# Editing an antibody against a bacterial acyltransferase

The surface this antibody covered was made mostly of loops, with a few strand residues alongside, and it mixed hydrophobic side chains with charged ones. It belonged to an acyltransferase from Gammaproteobacteria, possibly just one domain of the enzyme.

The target sequence: MSNVTIYSETSITVGDNTLLGAGVKIWDTDFHSLDAKIRMTPGDRGVSAAISIGKNCFIGAGSMILKGVSIGDNAVIGAGSVVAKDVPDNEVWAGNPCRFIKKICP

The starting antibody Fv: VH: QVQLQQSGTELKKPGASVKISCKATGYTYSNDIDEWIKQRPGHGLEWIGEILPLLSITNYNENFKGKATFTANTSSNTVYMQLSSLTSEDSAVYYCAREVNTGDIGYWGQGTLVTVSA VL: DIVMTQSQKFMSTSVGDRVSVTCKASQNIFNFLAWYQEKPGQSPKTLIYSASKRFSGVPDRFTGSASGTDFTLTITNVQSEDLAEYFCQQGVTVPGTFGGGTKLEIK

Predicted complex (target, then binder):
């Protein structure tokens, strides 16, 4: 896997046979608070929420999967997408932020 | 649960600008997507555009490019819409709204009345 | 832009009745259709999303259905508090366009 970044504070699950394109980023956290004053405190934390990616998905190159997202089985994410919401099984989503494109017939 | 609190009524003259705020309370979700909607009597509801504050991503209805500009202060969970070069056509109630996980609007602000008159 | 048409601008009904509000899309929008309720003096509230799924806290007497590009919000056992304007919106394309609204009066 070329240049794929997975950073987990809580939980990231990726189902069997799912392909991650080059440069894909999967982060279940914002890392740090977006407020500079809070970032300088001992209690600084970004918000975290688990990510679940199903089986047999294809995540296009350069895509970013944000915290708390569930991607269903057999889903396809177009290259360069920002996935900020759940993606159902058997659908193609793309864009920034990503949106429904079409259904996939099994 | 989630509440969206908008800034108050604005009375403006033609040519001025206005900045409307929309503060989210109830929980903090930095990757939420917020939308802005215009409502005029006789013209129904018009989608102005959307913002994803976490990554500063904005998308505008073509009809509002150059008219509306979205910004955000993520530390205060607040998004803003500025309307420039106001005319009487900009007199309306403006709503902010927050999307649920399917892309549909789930939560609405209380609305902000903007009146533009000479 | 996708045109969303609510052909009935006004409807009148009685408590306990069943009423249907209709919305037609100018092209296929799949199930990306939402229904909103705007009561007098209040902001809109989401009733239905994904054509047929009730939003949290919405009574089960509100149901959404679809046939092709024809979408229906059905209210059974109408209550006096259902006095409102009802809007549909498509969410498949940018811009997400709204229907013109249907005002429901309760006798």
């Amino acid at each position: 896997m070329s240049n794929v970044t997975i950073y987990s504070e809580t939980s990231i699950t990726v189902g069997d046979n799912t392909l991650l394109g080059a440069g894909v980023k999967i982060w279940d956290t914002d890392f740090h608070s977006l407020d500079a004053k809070i970032r300088m405190t001992p209690g600084d934390r970004g918000v975290s929420a688990a990510i679940s990616i199903g089986k047999n998905c294809f995540i296009g190159a350069g895509s970013m999967i944000l915290k708390g997202v569930s991607i269903g089985d057999n889903a396809v994410i177009g290259a360069g997408s920002v996935v900020a919401k759940d993606v159902p099984d058997n659908e193609v989503w793309a864009g920034n932020p990503c949106r429904f494109i079409k259904k996939i017939c099994p | 649960q989630v509440q969206l609190q908008q800034s108050g009524t604005e009375l403006k003259k033609p040519g001025a600008s206005v900045k409307i705020s929309c503060k989210a309370t109830g929980y903090t979700y930095s990757n939420d997507i917020d939308e802005w909607i215009k409502q005029r009597p006789g013209h129904g509801l018009e989608w102005i555009g959307e913002i994803l504050p976490l990554l500063s991503i904005t998308n505008y209805n073509e009809n509002f490019k150059g008219k509306a500009t979205f910004t955000a202060n993520t530390s205060s969970n607040t998004v803003y819409m500025q309307l420039s070069s106001l005319t009487s056509e900009d007199s309306a109630v403006y709503y902010c709204a927050r999307e649920v996980n399917t892309g549909d609007i789930g939560y609405w602000g209380q609305g902000t009345l903007v009146t533009v008159s000479a | 832009d996708i045109v969303m048409t609510q052909s009935q601008k006004f409807m009148s009904t009685s408590v306990g009745d069943r009423v249907s509000v209709t919305c037609k899309a100018s092209q296929n929008i799949f199930n990306f259709l939402a229904w909103y309720q705007e009561k007098p003096g209040q902001s809109p509230k989401t009733l239905i999303y994904s054509a047929s799924k009730r939003f949290s806290g919405v009574p089960d007497r509100f149901t959404g259905s679809a046939s092709g590009t024809d979408f229906t919000l059905t209210i059974t056992n109408v209550q006096s508090e259902d006095l409102a304007e009802y809007f549909c919106q498509q969410g498949v394309t940018v811009p997400g366009t709204f229907g013109g609204g249907t005002k429901l009066e309760i006798k």

Computation supplied every structure and every direction of change in binding, and no measurement confirmed them. I'll mark heavy-chain residues H: and light-chain residues L:, numbered sequentially along each chain, and leave target residues unprefixed.

At the start, the first two heavy-chain CDR loops covered Leu66, Lys67, Val82 and their neighbours. H:Glu50 and H:Glu99 formed salt bridges with Arg99, and the light chain rested on Phe100. A script chose the edits, and each trial was built on, and compared with, the best design so far, the current lead.

## Trial 1: H:Gly103Val/L:Phe30Tyr

H:Gly103, in CDR-H3, only grazed Lys85 and Arg99, while L:Phe30, in CDR-L1, lay against Phe100. The pair came out ahead in the prediction and became the current lead.

The tyrosine kept Phe100 and also reached Lys103, whereas the valine merely brushed Lys85. A ring with a polar tip plausibly suited that aromatic and charged corner, although the valine may have helped by stiffening its loop.

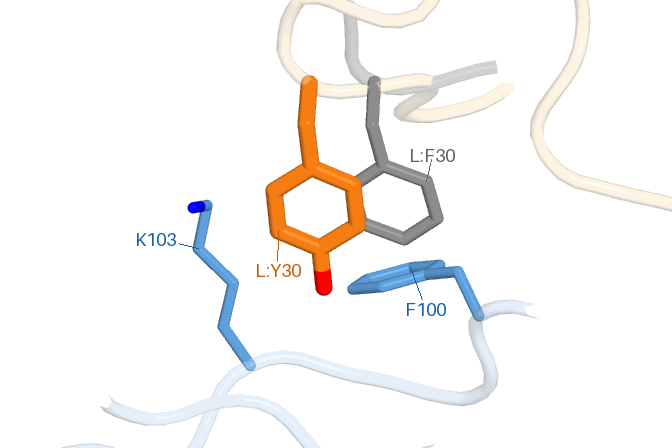
L:Phe30Tyr beside Phe100 and Lys103, with the old side chain gray, the new one orange and target residues blue. Dashes in these pictures mark polar contacts in a single prediction; the text counts only contacts that most of the models share.

## Trial 2: H:Leu52Tyr/L:Tyr30Trp

H:Leu52, in CDR-H2, sat against Pro97, and L:Tyr30 spanned Phe100 and Lys103. This variant ranked far worse.

The model could not place it reliably, so there were no new contacts to read. Both side chains had grown, and crowding was a possibility, but this trial could not say where.

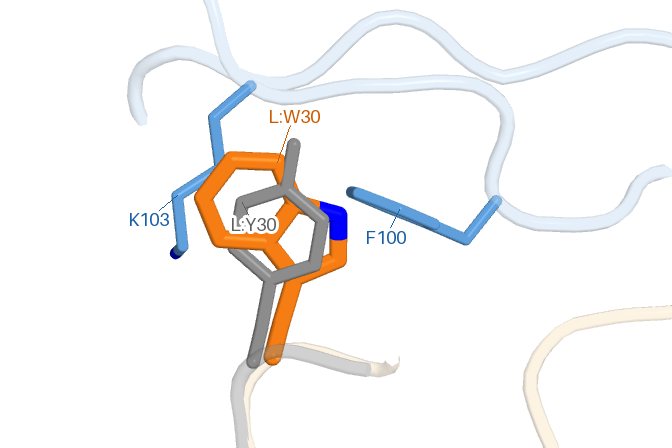
L:Tyr30Trp near Phe100 and Lys103, with the variant overlaid on the earlier design's pose.

## Trial 3: H:Leu55Phe/L:Tyr30Ile

H:Leu55, also in CDR-H2, leaned on Leu66, and L:Tyr30 still covered Phe100 and Lys103. By the model, the edited antibody was much less likely to bind.

Again no trustworthy pose emerged. A rigid phenyl ring might have fitted poorly against Leu66, or isoleucine might have been a poor substitute for a flat aromatic face.

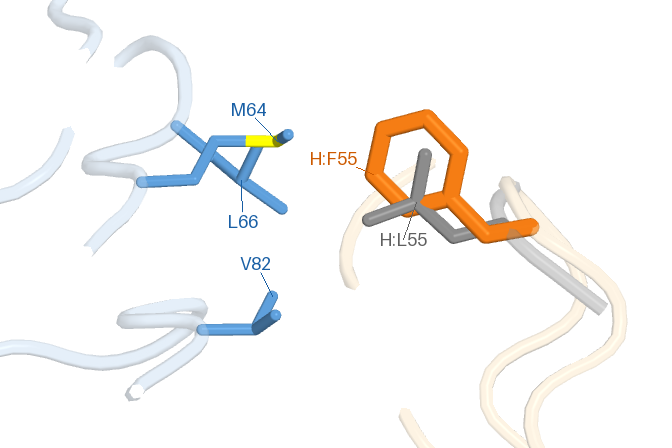
H:Leu55Phe with Met64, Leu66 and Val82.

## Trial 4: H:Leu55Phe/L:Tyr30Gln

The same edit beside Leu66 now came with glutamine replacing the tyrosine on Phe100 and Lys103. The design scored below the current lead.

Its placement was uncertain too, although the drop was smaller than with isoleucine. The shared H:Phe55 was a natural suspect, but both variants had also lost the light-chain ring.

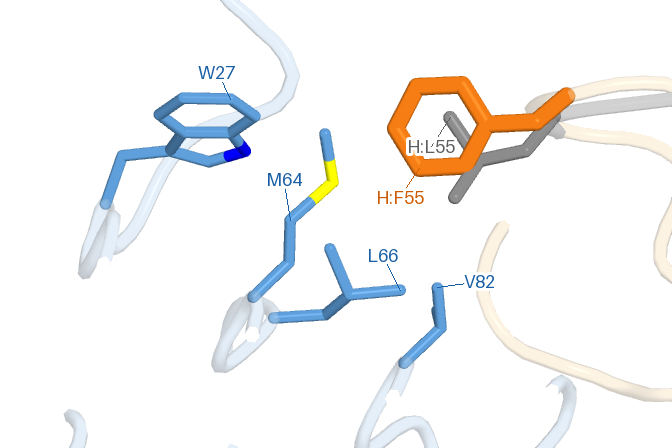
H:Leu55Phe among Trp27, Met64, Leu66 and Val82.

## Trial 5: H:Ser30Tyr/H:Ile57Tyr

H:Ser30, in CDR-H1, hydrogen-bonded to the target's Asp30 and Lys67 and touched Leu34. H:Ile57, in CDR-H2, lay on Val82 and Asn96. The double tyrosine fell far behind in the prediction.

No dependable complex was found. Either ring could have been too large for a site previously filled by a more compact residue.

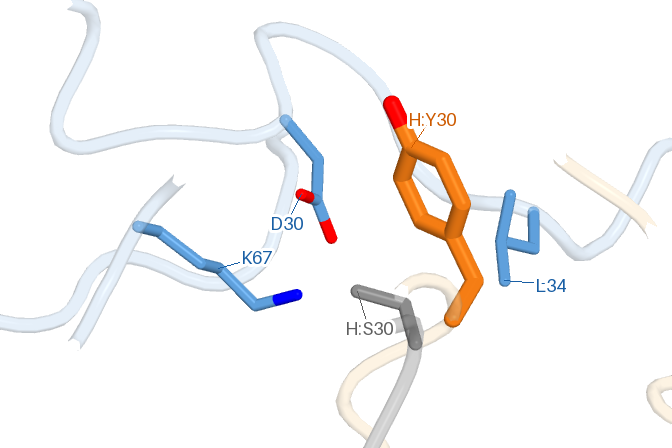
H:Ser30Tyr near the target's Asp30, Leu34 and Lys67.

## Trial 6: H:Ile57Leu/H:Val100Thr

H:Ile57 rested on Val82 and Asn96, while H:Val100, in CDR-H3, had no lasting contact with the target. These conservative edits were predicted to bind much more tightly, and both entered the current lead.

Leucine kept the same partners, and threonine scarcely reached Lys85. Elsewhere, H:Ile33 settled against Lys85 and H:Leu54 against Asp30, while H:Ser30 gave up Asp30 and Leu34 and engaged Lys67 through its own backbone. Perhaps the loops had seated better, but the contacts did not explain so large a gain or assign it to either edit.

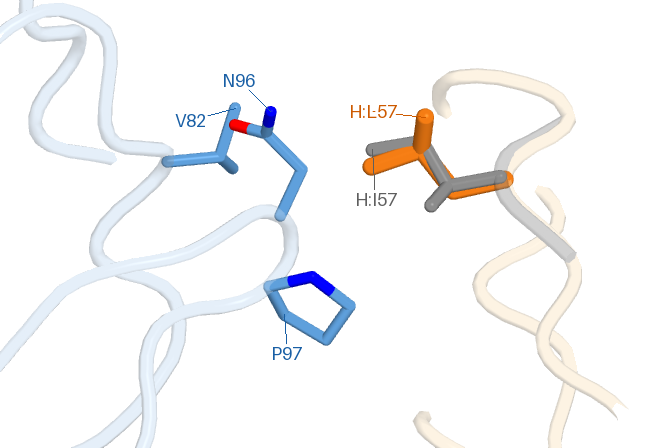
H:Ile57Leu with Val82, Asn96 and Pro97.

## Trial 7: H:Leu57Trp/H:Thr102Phe

H:Leu57 touched Val82 and Asn96, and H:Thr102, in CDR-H3, lay against Asp86. The result ranked far worse than the current lead.

The model settled on no convincing pose. As in trial 5, a large ring at H:57 accompanied a large loss, hinting at limited room. A phenylalanine beside the charged Asp86 could also have been costly.

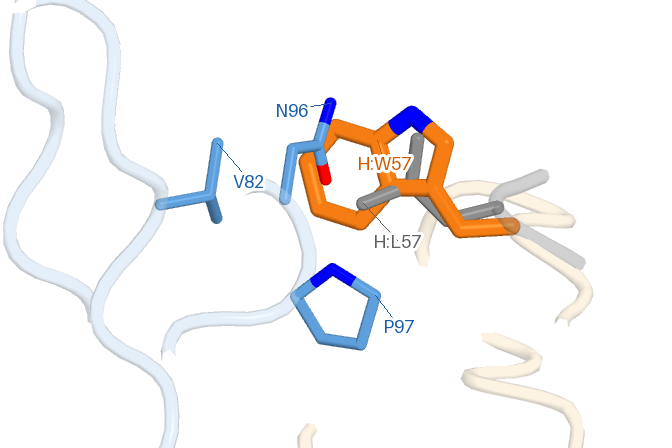
H:Leu57Trp near Val82, Asn96 and Pro97.

## Trial 8: H:Thr28Ile/L:Val92Ala

H:Thr28, in CDR-H1, made no persistent target contact, whereas L:Val92, in CDR-L3, pressed against Phe100. The prediction was for weaker binding.

Isoleucine found no partner either, and alanine only just reached Phe100. H:Asn101 also lost its packing and a hydrogen bond with Asp86. Thinner hydrophobic cover on Phe100 seemed a reasonable explanation, though it was not tested alone.

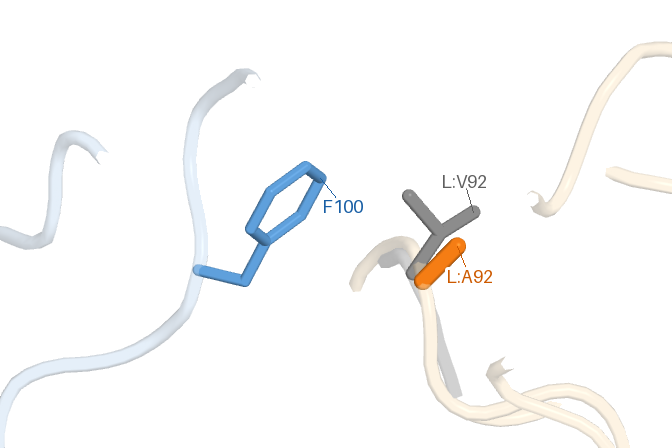
L:Val92Ala beside Phe100.

## Trial 9: H:Thr28Ile/L:Phe32His

The edit at the non-contacting H:Thr28 returned, now paired with one at L:Phe32, a CDR-L1 ring lying on Phe100. The variant ranked about level with the current lead and was not kept.

Histidine stayed on Phe100 and added a hydrogen bond to Glu91, while H:Ile28 remained out of contact. Framework residues gained hydrogen bonds to the target backbone, but H:Ile33 left Lys85 and H:Asn101 lost a hydrogen bond to Asp86. Gains and losses may have cancelled.

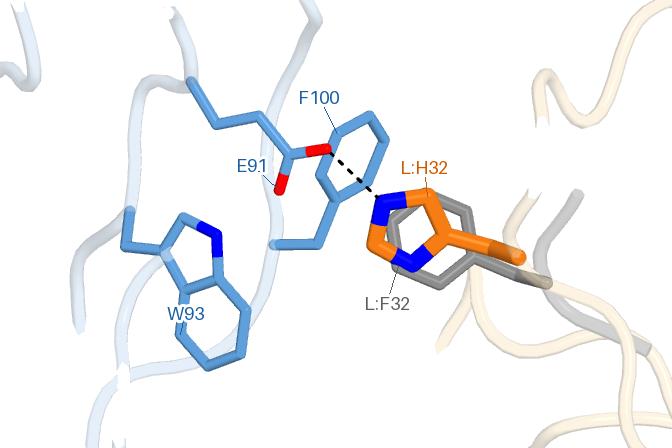
L:Phe32His with Glu91, Trp93 and Phe100.

## Trial 10: H:Leu57Ile/H:Asn101Gly

H:Leu57 covered Val82 and Asn96. H:Asn101, in CDR-H3, hydrogen-bonded to the Gly68 backbone and held Asp86 through packing and hydrogen bonds, including a backbone-to-backbone link. This pair scored far below the current lead.

Isoleucine kept the leucine's partners and added Pro97, but glycine retained only a glancing touch on Lys85. Losing the asparagine's network, and loosening the loop, probably mattered. However, the trial also undid half of trial 6, so the cost could have been shared.

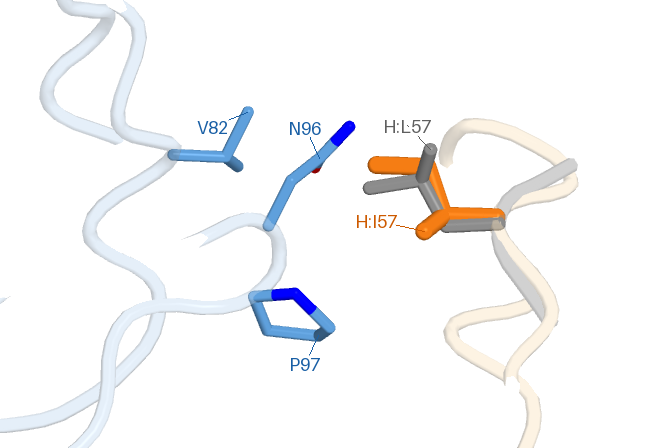
H:Leu57Ile with Val82, Asn96 and Pro97.

## Trial 11: H:Tyr29Leu/H:Asn31Gly

In CDR-H1, H:Tyr29 lay on Ala49. H:Asn31 nestled against Leu66 and Ala84, hydrogen-bonding to Lys67 and to the backbone of both Lys67 and Ala84. The model judged the variant much less likely to bind.

Leucine just skimmed Ala49 and Lys67, and glycine hardly met Ala84. Neighbouring contacts with Lys67 and Leu66 went too. An asparagine amide can both donate and accept hydrogen bonds, which suits exposed backbone, and its removal probably helped unseat the loop.

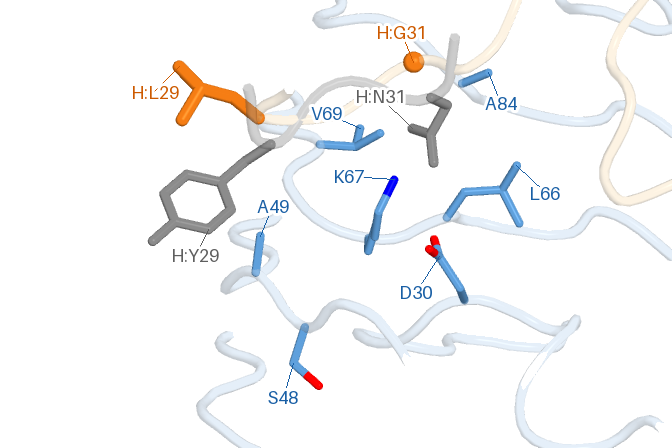
H:Tyr29Leu and H:Asn31Gly near Ala49, Leu66, Lys67 and Ala84.

## Trial 12: H:Thr102Lys/L:Phe32Ala

H:Thr102 rested against Asp86, and L:Phe32 against Phe100. Together the edits came out behind in the prediction.

Lysine did form a salt bridge with Asp86, and alanine still touched Phe100, while several heavy-chain contacts slipped back to their arrangement before trial 6. An exposed salt bridge often gains little because both charges must shed water, and it may not have repaid the missing ring.

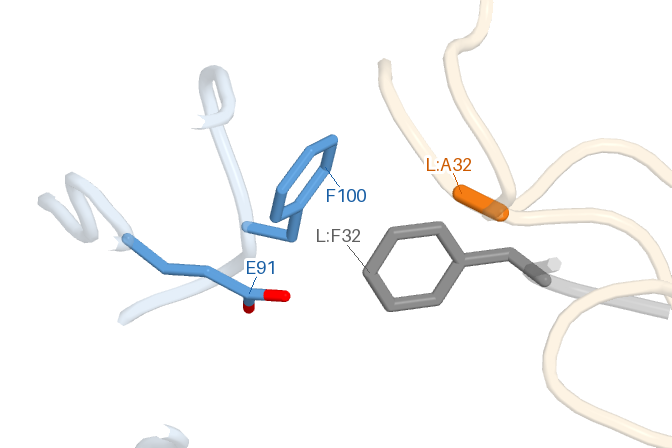
L:Phe32Ala beside Glu91 and Phe100.

## Trial 13: H:Ile33Phe/H:Leu54His

H:Ile33, in CDR-H1, touched Lys85 and Pro97, and H:Leu54, in CDR-H2, touched Asp30 and Leu66. Predicted binding was far weaker.

The antibody could not be positioned with confidence. Both edits exchanged a branched aliphatic side chain for a flat ring, so a mismatch in shape was plausible at either site.

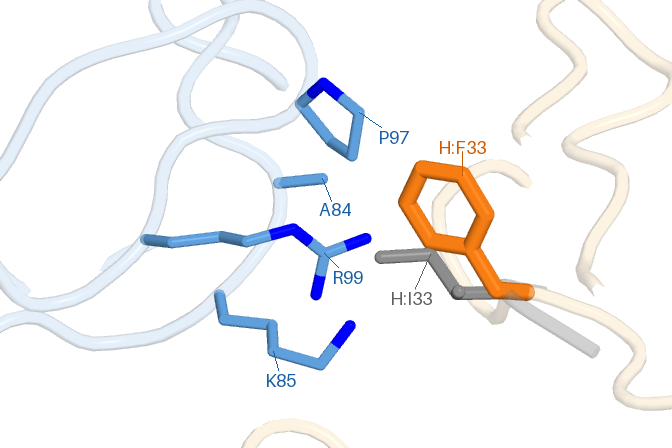
H:Ile33Phe among Ala84, Lys85, Pro97 and Arg99.

## Trial 14: H:Asn31Tyr/H:Val103Thr

H:Asn31 held Leu66, Lys67 and Ala84, whereas H:Val103 only brushed Lys85. This design ranked far worse.

It yielded no reliable pose. Valine to threonine preserved shape, so suspicion fell mainly on the tyrosine. With glycine in trial 11, both a smaller and a larger replacement for H:Asn31 had accompanied large losses, suggesting that the amide itself mattered.

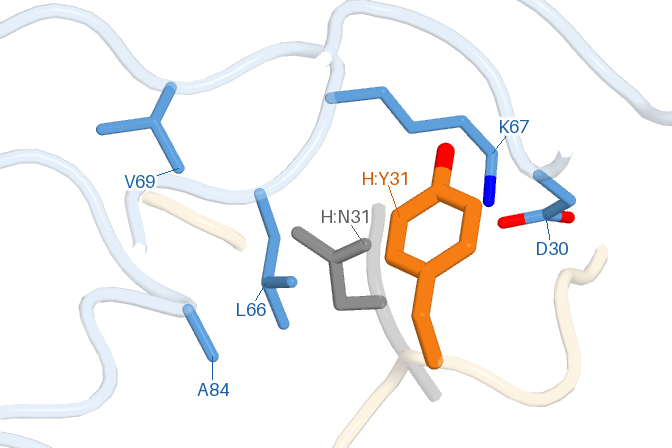
H:Asn31Tyr near Asp30, Leu66, Lys67, Val69 and Ala84.

## Trial 15: H:Ser30Arg/L:Tyr30Phe

H:Ser30 bonded to Lys67 through its backbone, and L:Tyr30 lay across Phe100 and Lys103. The variant scored far below the current lead.

Yet arginine formed a salt bridge with Asp30, hydrogen-bonded to the His32 backbone and touched Ser33, Leu34, Gly46 and Val47. Phenylalanine kept the tyrosine's partners. Those contacts did not explain the loss. The backbone bond to Lys67 had gone, however, as had the contact of H:Leu54 with Asp30, so the long side chain may have displaced a better arrangement.

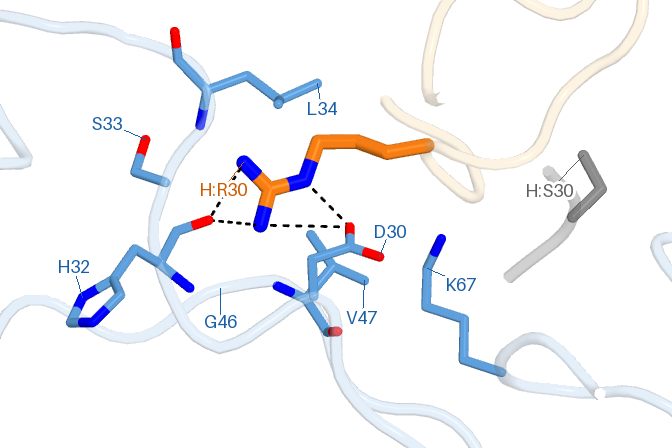
H:Ser30Arg near the target's Asp30, His32, Leu34, Val47 and Lys67, with the old binder overlaid on the new pose.

## Trial 16: H:Ser30Asp/L:Tyr30Trp

The same positions changed again, the serine bonded to Lys67 and the tyrosine on Phe100 and Lys103. The prediction was essentially unchanged, and the current lead stayed.

Aspartate preserved the backbone bond and tryptophan kept the tyrosine's partners, although H:Asn101 loosened its hold on Asp86. Tryptophan could apparently fit here, which pointed toward H:Leu52Tyr as the likelier problem in trial 2.

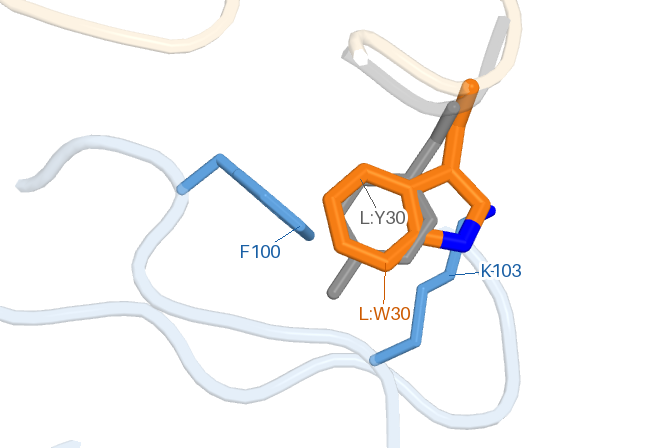
L:Tyr30Trp beside Phe100 and Lys103.

## Trial 17: H:Asn59Ser/H:Asp104Asn

H:Asn59, in CDR-H2, hydrogen-bonded to the Asn96 backbone, and H:Asp104, in CDR-H3, formed a salt bridge with Lys85. By the model, the pair was less likely to bind.

Serine made no steady contact, presumably being too short, and the uncharged asparagine only grazed Lys85. Each edit had removed a specific polar interaction, and either could account for the decline.

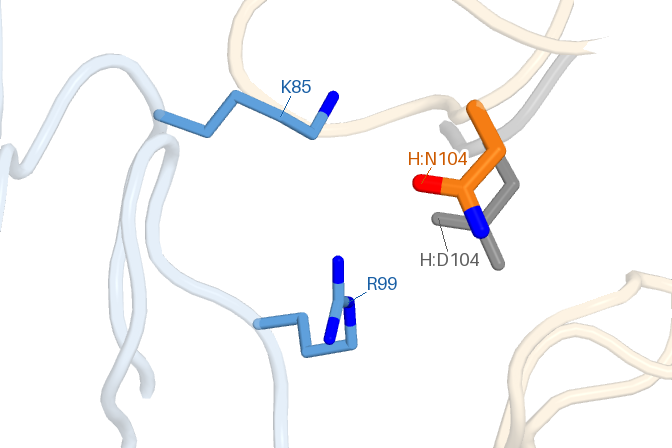
H:Asp104Asn near Lys85 and Arg99.

## Trial 18: H:Ser30Asp/L:Phe32His

H:Ser30 offered its backbone to Lys67, and L:Phe32 lay on Phe100. This combination came out ahead in the prediction and became the current lead.

Aspartate kept the backbone bond, and histidine again joined packing on Phe100 to a hydrogen bond with Glu91. H:Tyr29 gained Val47 and H:Leu57 gained Pro97, though the losses at Lys85 and Asp86 from trial 9 recurred. Histidine seemed suited to its mixed surroundings, and a negative charge near Lys67 might have helped. Each edit had appeared in a level trial with another partner, so neither earned the credit alone.

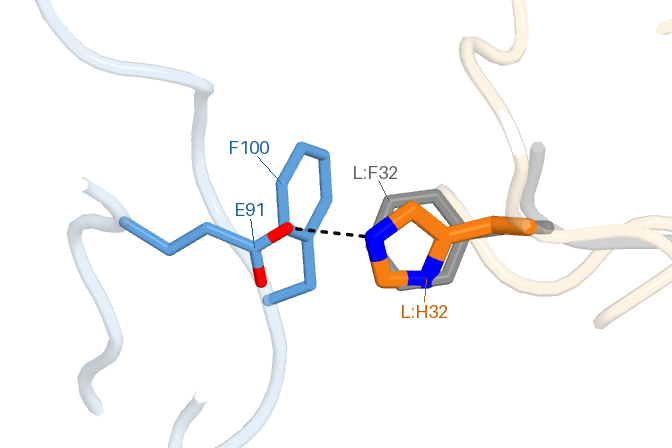
L:Phe32His with Glu91 and Phe100.

## What the predictions favored

The best design was that of trial 18, carrying H:Ser30Asp/H:Ile57Leu/H:Val100Thr/H:Gly103Val/L:Phe30Tyr/L:Phe32His. It ranked far better than the start, with moderate confidence in its modelled interface.

Its sequence: VH: QVQLQQSGTELKKPGASVKISCKATGYTYDNDIDEWIKQRPGHGLEWIGEILPLLSLTNYNENFKGKATFTANTSSNTVYMQLSSLTSEDSAVYYCARETNTVDIGYWGQGTLVTVSA VL: DIVMTQSQKFMSTSVGDRVSVTCKASQNIYNHLAWYQEKPGQSPKTLIYSASKRFSGVPDRFTGSASGTDFTLTITNVQSEDLAEYFCQQGVTVPGTFGGGTKLEIK

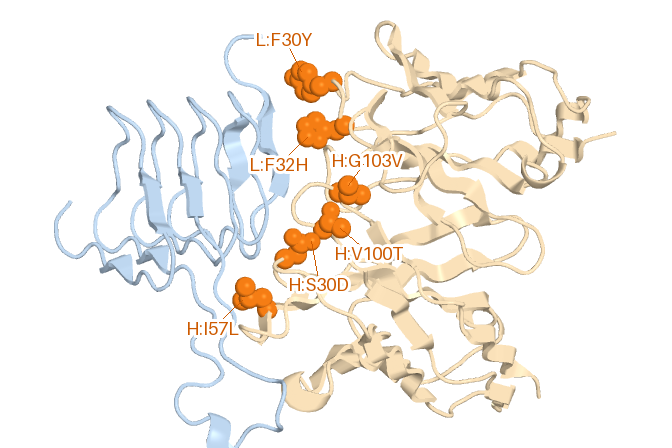
The final complex, with the target pale blue, the binder pale orange and side chains that differ from the start as orange spheres.

Because edits always came in pairs, preferences at single positions remained inferences. The predictions favored asparagines facing the target's backbone: H:31 at Lys67 and Ala84, H:101 at Gly68 and Asp86, and H:59 at Asn96. Acidic side chains at H:50, H:99 and H:104 met Arg99 and Lys85, although the glutamates were never varied.

Over Leu66, Val82 and Pro97, they favored aliphatic residues, with leucines at H:55 and H:57 and isoleucine at H:33. Around Phe100, they favored an aromatic ring at L:30, valine at L:92, and a ring at L:32, where histidine could also reach Glu91. At H:30, a small serine or aspartate kept the backbone bond to Lys67.

What the predictions disfavored was putting new rings into the heavy-chain contact loops, removing the asparagines, trimming the cover on Phe100, or adding a long basic side chain for a salt bridge at the expense of an existing fit.